Side-chain swaps in a nanobody modelled against a bacterial monooxygenase

The target is a bacterial protein of the antibiotic biosynthesis monooxygenase family. Its site combines one face of a helix, the loop that follows it and neighbouring strands.

Target sequence: MPVFRLTEFTSRDMSKMVEFAETIREEVAAAGAEFIDVISVGEGKGIVIAKYATQAKMEAATEINKAAFGKMIAAGIVDSDSIRGQSGEITFSF

Starting nanobody sequence: EVQVVESGGGLVQPGGSLRLSCAASGFPPDVKPDLIGWYRQAPGNQHERVAIITLGGTTEYPDSVKGRFTISRDNAKNTGYLQMNSLKSEDTAVYYCATLVLDDGLTSDEYWGQGTQVTVSS

Computed backbone of the complex, before any changes:
Amino acid sequence: MPVFRLTEFTSRDMSKMVEFAETIREEVAAAGAEFIDVISVGEGKGIVIAKYATQAKMEAATEINKAAFGKMIAAGIVDSDSIRGQSGEITFSF
Amino acid sequence: EVQVVESGGGLVQPGGSLRLSCAASGFPPDVKPDLIGWYRQAPGNQHERVAIITLGGTTEYPDSVKGRFTISRDNAKNTGYLQMNSLKSEDTAVYYCATLVLDDGLTSDEYWGQGTQVTVSS
Repeated sequence: MPVFRLTEFTSRDMSKMVEFAETIREEVAAAGAEFIDVISVGEGKGIVIAKYATQAKMEAATEINKAAFGKMIAAGIVDSDSIRGQSGEITFSF
Repeated sequence: EVQVVESGGGLVQPGGSLRLSCAASGFPPDVKPDLIGWYRQAPGNQHERVAIITLGGTTEYPDSVKGRFTISRDNAKNTGYLQMNSLKSEDTAVYYCATLVLDDGLTSDEYWGQGTQVTVSS
């Protein structure tokens, strides 16, 4: 059963977040998602959208995702108190 | 309950060194801090982060301490360390350790110690 993980965050500088994301592309690719997109929703707010083929694949990616966010927090790119994640199974697709 | 306890502060002459320790305990089994950070506050100032280290060992420092301070961690003991070399009077402050845990939903929990005084004076 495919699942999505959505992670909200704020960043002080979204362009630096994009530059940083390029530096960890290979590490994030190891997470095993079908895709991972980062979208900007304005005012320094972003959402990471990830699709996994199964719940087990999403759970296996957790440590890679935590490591990536940890690096962004350490670099001052992501506000540590802004991170909010949730996940769910796809109930309907058009 | 989670506790964070700093130690190793004290009085030192300019140019001297100190090593601070940050012992974190009370986490559930198999939980380790995703980040350990050192912050300082001098009278009349806001907190300044002086070092941070990820679980994987990535470190960051502001320019004011880069090259003089080194953060490290022992993940088996949930303990962080700050080696402070070439100390200056401007480094005088209360030093705080903070730990951050990201859960499965990537919600963050922060835990702070009570602080340890570092005084650099002739």

Numbering is sequential along each chain and follows no antibody scheme. The target's helix presents Lys66, Gly70, Lys71, Ile73 and Ala74, the loop includes Ser80 to Ile83, and the strands contribute Arg5, Arg84 and Gly85. All structures and effects here come from a model that predicts and rates the interface, not from measurement. Each mutant is built on and compared with the template, the best design up to that point, and every swap is in the nanobody.

The first mutant, S108Q, replaces a CDR3 serine that hydrogen-bonds to the backbone of target Ser80. Its predicted affinity, set against the template, comes out behind. Glutamine makes the same bond, so the contacts do not explain the loss, though a longer chain may be harder to accommodate where a short one already reaches.

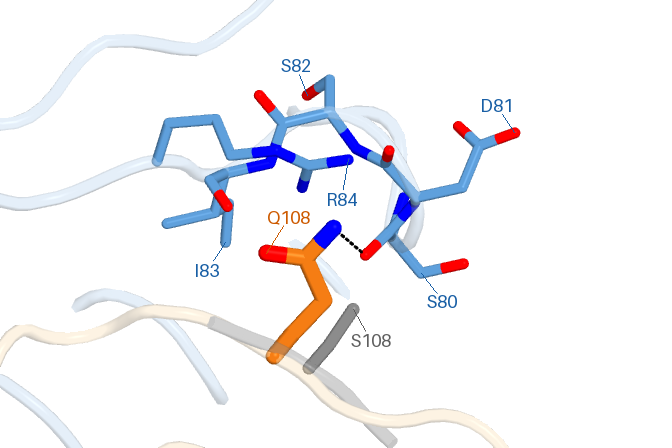
S108Q beside target Ser80 to Arg84, with the old side chain in gray, the new one in orange and target residues in blue. Throughout, dashed lines are the polar contacts of just the one model drawn; the discussion ignores those that don't recur across predictions.

T54Q changes a CDR2 threonine that rests against target Lys71. All told, this mutant is predicted to bind about as well as the template, which stays in place. Gln54 only grazes target Ala67, Gly70 and Lys71, while contacts elsewhere are both gained and lost. The threonine's packing is apparently dispensable.

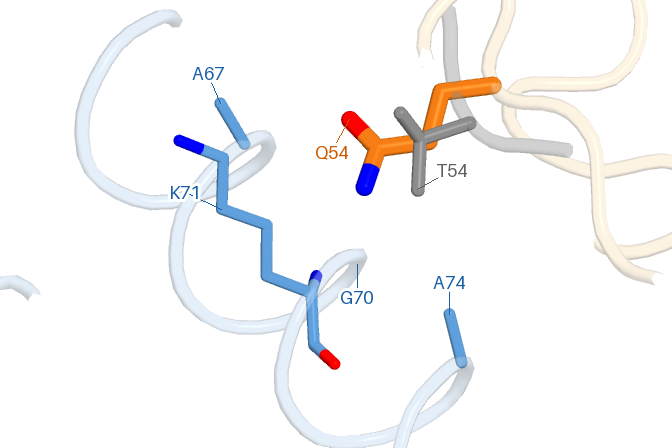
T54Q with target Ala67, Gly70, Lys71 and Ala74.

L35F puts an aromatic ring in place of a CDR1 leucine lying against target Gly70 and Ile73. The model suggests that it leaves affinity lower than before. Phe35 keeps the contact with Ile73 but loses Gly70, and other parts of the interface rearrange. Glycine leaves the helix backbone exposed, and a rigid ring may be too bulky to settle against it.

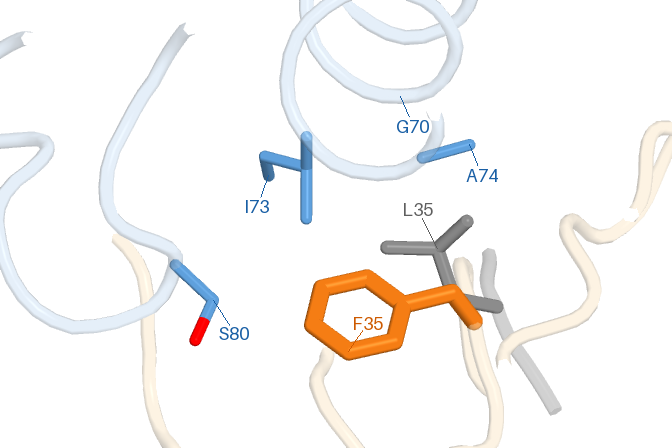
L35F with target Gly70, Ile73, Ala74 and Ser80.

T107R alters a CDR3 threonine that just brushes target Ile83. The prediction is essentially no change in affinity, and the swap is not kept. Arg107 makes only glancing contact with target Ile83 and Arg84, which suggests that its length and charge find little to engage.

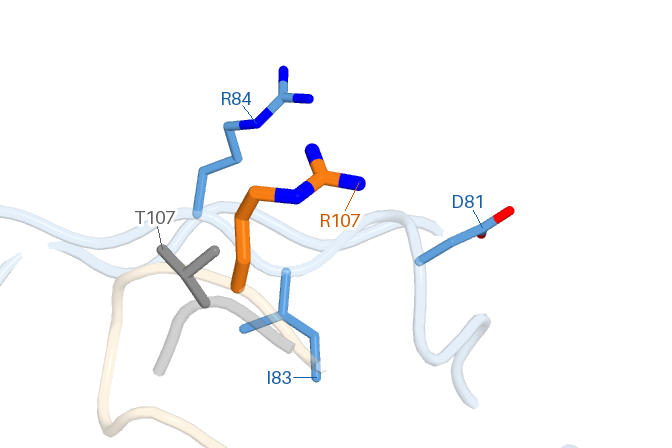
T107R with target Asp81, Ile83 and Arg84.

E110L replaces a CDR3 glutamate hydrogen-bonded to target Ser80. Predicted binding is preserved, and the template is unchanged. Leucine cannot make that bond and merely skims target Ser80 and Asp81. The bond may be worth little, or new packing by nanobody Leu100 and Leu102 may compensate for it.

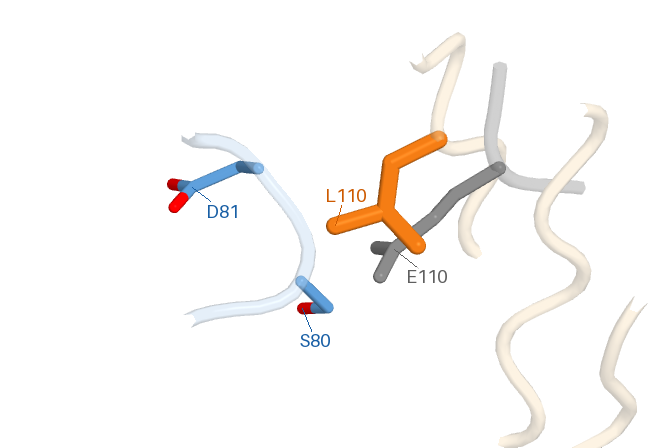
E110L with target Ser80 and Asp81.

I52N exchanges a CDR2 isoleucine, seated on target Ala74, for a small amide. The mutant's computed affinity comes out far behind that of the template. Asn52 still touches Ala74 and even adds a hydrogen bond to its backbone, while nanobody Leu35 shifts from target Gly70 to Ala74. A likely reading is that the alanine's methyl group needs a nonpolar partner, and the new bond cannot repay the cost of stripping water from an amide.

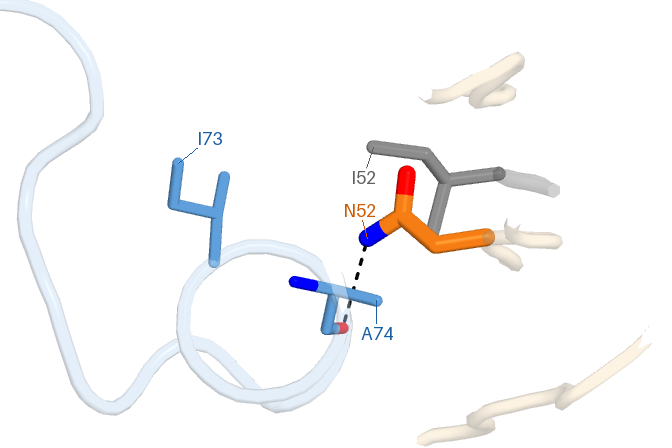
I52N with target Ile73 and Ala74.

T54Y returns to the threonine that lies against target Lys71. All told, this mutant is expected to bind much more weakly. The model cannot place the nanobody reliably, so there are no new contacts to interpret. Since flexible glutamine is tolerated here, the rigid bulk of tyrosine is a more plausible cause than the loss of threonine.

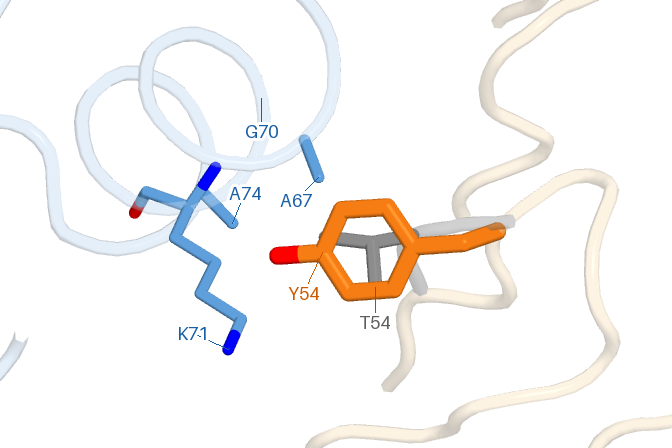
T54Y with target Ala67, Gly70, Lys71 and Ala74.

L35N gives the leucine that covers target Gly70 and Ile73 a polar replacement of similar shape. The model suggests that it leaves affinity higher than before, and this mutant becomes the template. Asn35 stays against Gly70 and hydrogen-bonds to its backbone. Elsewhere, nanobody Leu102 meets target Ile83 and nanobody Asp104 bonds to target Arg5, while nanobody Asp34 gives up its salt bridge to target Lys66. Those shifts also accompany L35F, so the gain more probably comes from the compact amide pairing with exposed helix backbone.

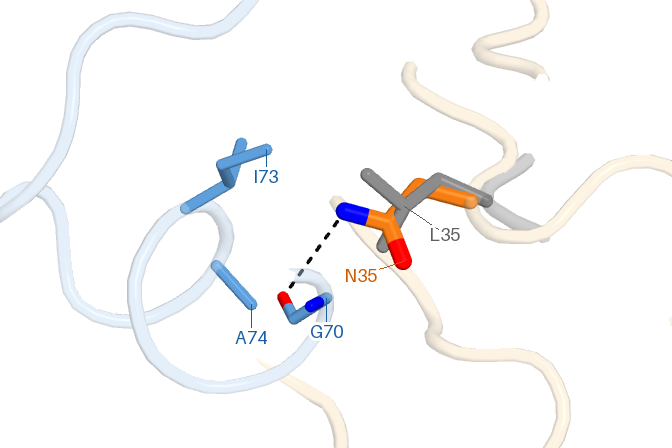
L35N with target Gly70, Ile73 and Ala74.

D34P changes the adjacent CDR1 aspartate, now only in light contact with target Lys66. The computed result is a large loss in affinity. No dependable binding geometry emerges. Proline restricts the backbone and removes its amide hydrogen, so it may distort the loop that positions nanobody Asn35.

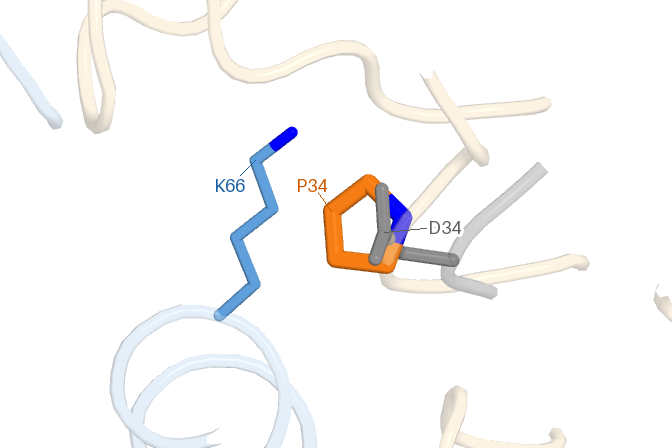
D34P with target Lys66.

L106I concerns a CDR3 leucine that nestles among target Arg5, Asn65 and Lys66 and pairs, backbone to backbone, with target Gly85. Modelled binding is impaired. Ile106 retains that pairing and the contacts with Arg5 and Lys66, but trades Asn65 for target Thr7 and Phe69, and nanobody Asp104 loses its salt bridge to Lys66. The two side chains are isomers, so shape is the likely issue: branching next to the backbone may seat the loop differently.

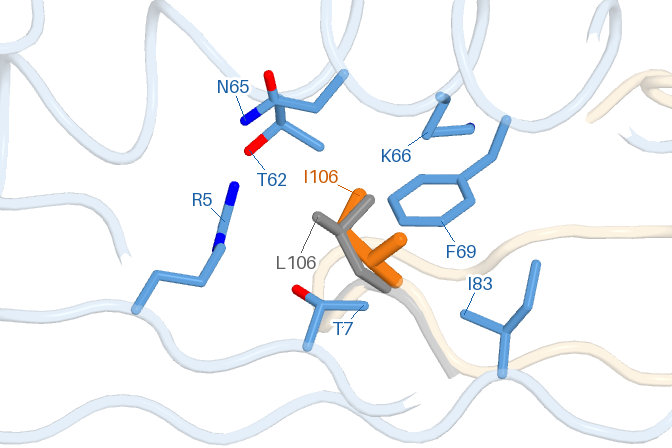
L106I with target Arg5, Thr7, Asn65, Lys66, Phe69 and their neighbours.

D104G removes the side chain of a CDR3 aspartate that forms a salt bridge with target Lys66, sits near the like charge of target Glu63 and bonds through its backbone to target Arg5. Set against the template, its predicted affinity comes out behind. Gly104 keeps only the backbone bond, and nanobody Asp34 takes over the pairing with Lys66. The loss may reflect the missing charged anchor in CDR3, the added flexibility of glycine, or both.

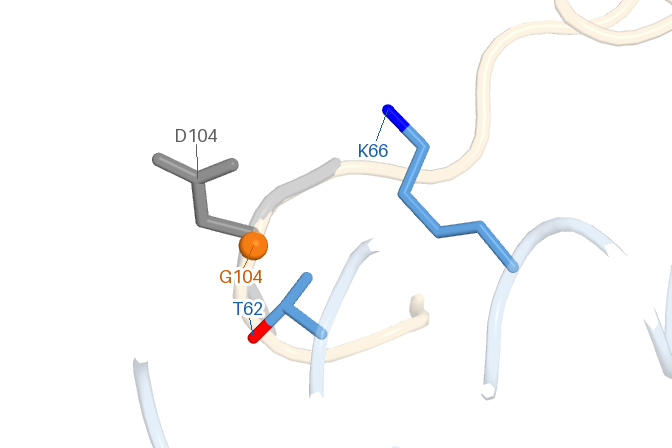
D104G with target Thr62 and Lys66.

L102E introduces a charge at a CDR3 leucine that leans on target Lys66 and Ile83 and hydrogen-bonds to Lys66 through its backbone. Overall, the mutant is predicted to bind far more weakly. Its placement on the target is uncertain, so the explanation rests on the template: a carboxylate probably fares badly between an isoleucine and the hydrocarbon stem of a lysine, despite the positive charge nearby.

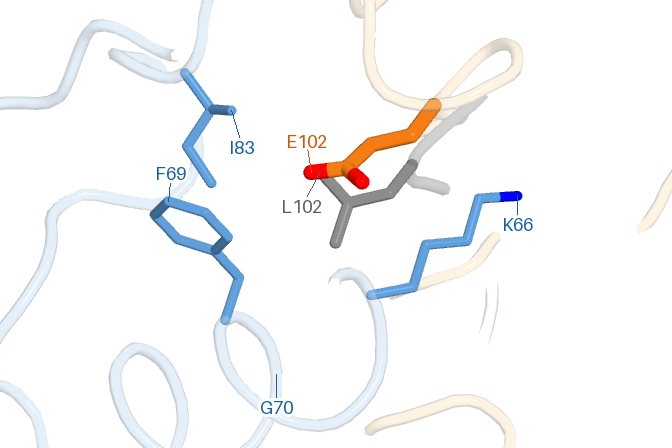
L102E with target Lys66, Phe69, Gly70 and Ile83.

D103I replaces a CDR3 aspartate that scarcely reaches target Lys66. The model puts affinity much lower than before. Ile103 has no lasting contact with the target, and among several nearby changes, nanobody Leu102 leaves target Ile83 for Phe69 and nanobody Asp104 loses its bond to target Arg5. The aspartate may therefore act by holding CDR3 in shape for its neighbours.

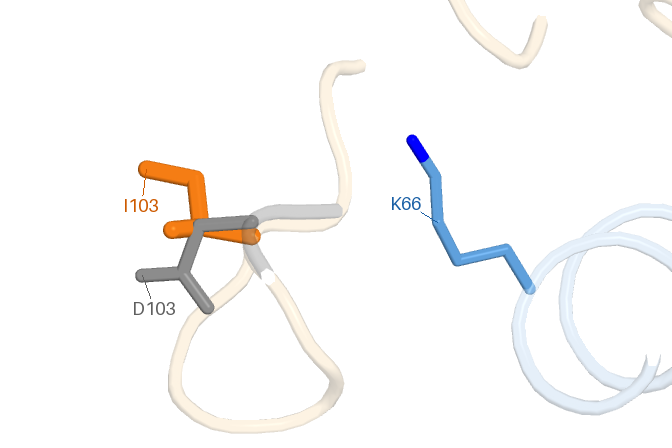
D103I with target Lys66.

P28A changes a CDR1 proline that makes no persistent contact with the target. The calculation shows no appreciable change in affinity, and the template keeps its proline. Ala28 is equally unengaged, and the loop seems not to depend on the ring at this position.

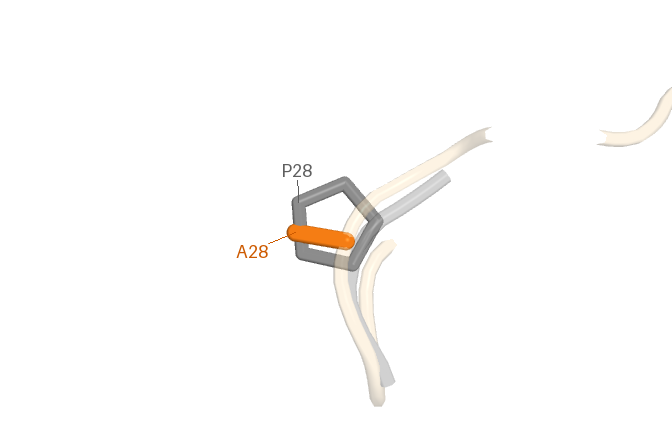
P28A, with no target residue close enough to be drawn.

D104R reverses the charge of the aspartate that pairs with target Lys66 near target Glu63. Binding is preserved in the model, and the swap is not carried forward. Arg104 keeps the backbone bond to target Arg5 and forms a salt bridge with target Glu59, while nanobody Asp34 pairs with Lys66. Taken with D104G, this suggests that either charge can serve because the target offers partners of both signs.

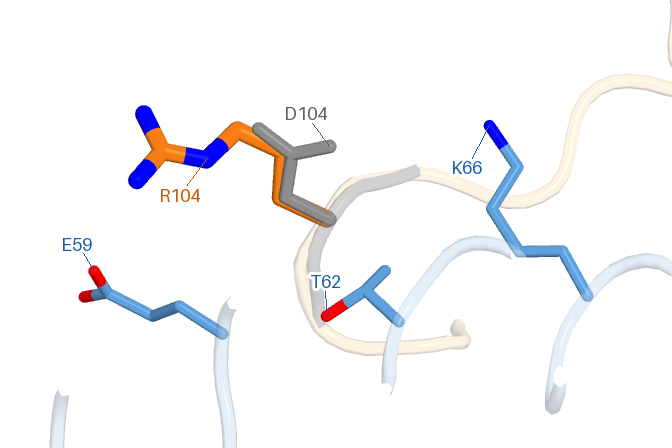
D104R with target Glu59, Thr62 and Lys66.

D109H replaces a CDR3 aspartate in marginal contact with target Asp81. Its predicted affinity comes out ahead, and the mutant becomes the template. His109 makes no consistent contact with the target, so no new interaction accounts for the gain. Relief of repulsion between the two aspartates is a plausible cause.

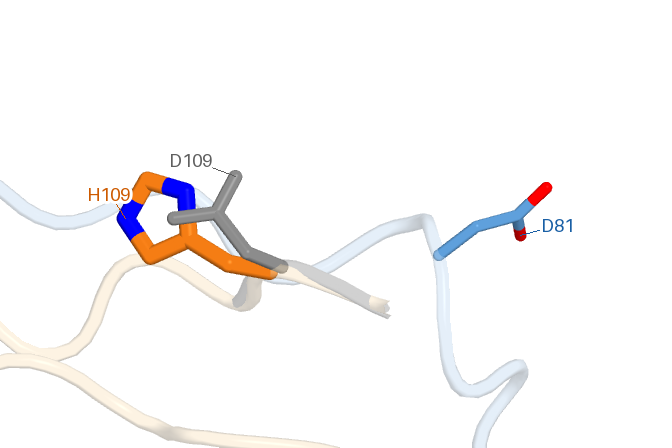
D109H with target Asp81.

The best design of the series is L35N+D109H. It ranks far above the starting nanobody in predicted binding, and its interface is modelled with confidence.

Final nanobody sequence: EVQVVESGGGLVQPGGSLRLSCAASGFPPDVKPDNIGWYRQAPGNQHERVAIITLGGTTEYPDSVKGRFTISRDNAKNTGYLQMNSLKSEDTAVYYCATLVLDDGLTSHEYWGQGTQVTVSS

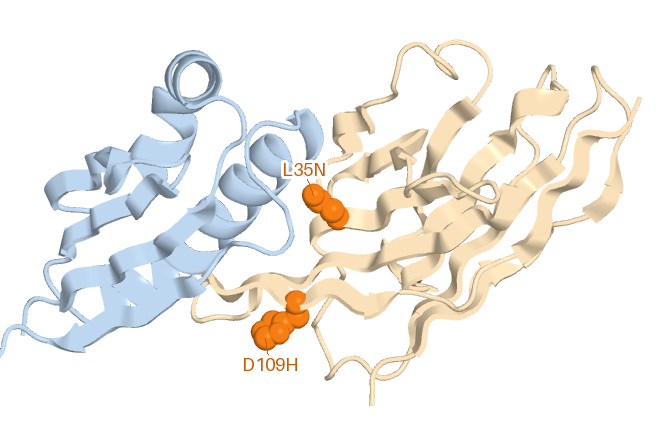
The final complex, with the target in pale blue, the nanobody in pale orange and the side chains of L35N+D109H as orange spheres.

Along the target's helix, the predictions favor a compact amide at nanobody position 35, bonded to the backbone of target Gly70, and a nonpolar side chain at position 52 over target Ala74. Nanobody Arg49 also bonds to the helix backbone, though no swap tests it. In CDR3 they favor leucines at 102 and 106 for packing, aspartate at 103, a side chain of either charge that can form a salt bridge at 104, and a short serine at 108 bonded to the backbone of the target's loop. Histidine is preferred to aspartate at 109, near target Asp81. Nanobody positions 28, 107 and 110 tolerate the swaps tried.

The predictions argue against aromatic bulk at nanobody positions 35 and 54, and against polar or charged replacements for the hydrophobic residues at 52 and 102. They also disfavor swaps likely to reshape a loop, such as proline at 34, isoleucine at 103 and glycine at 104, even where the original side chain has little contact with the target.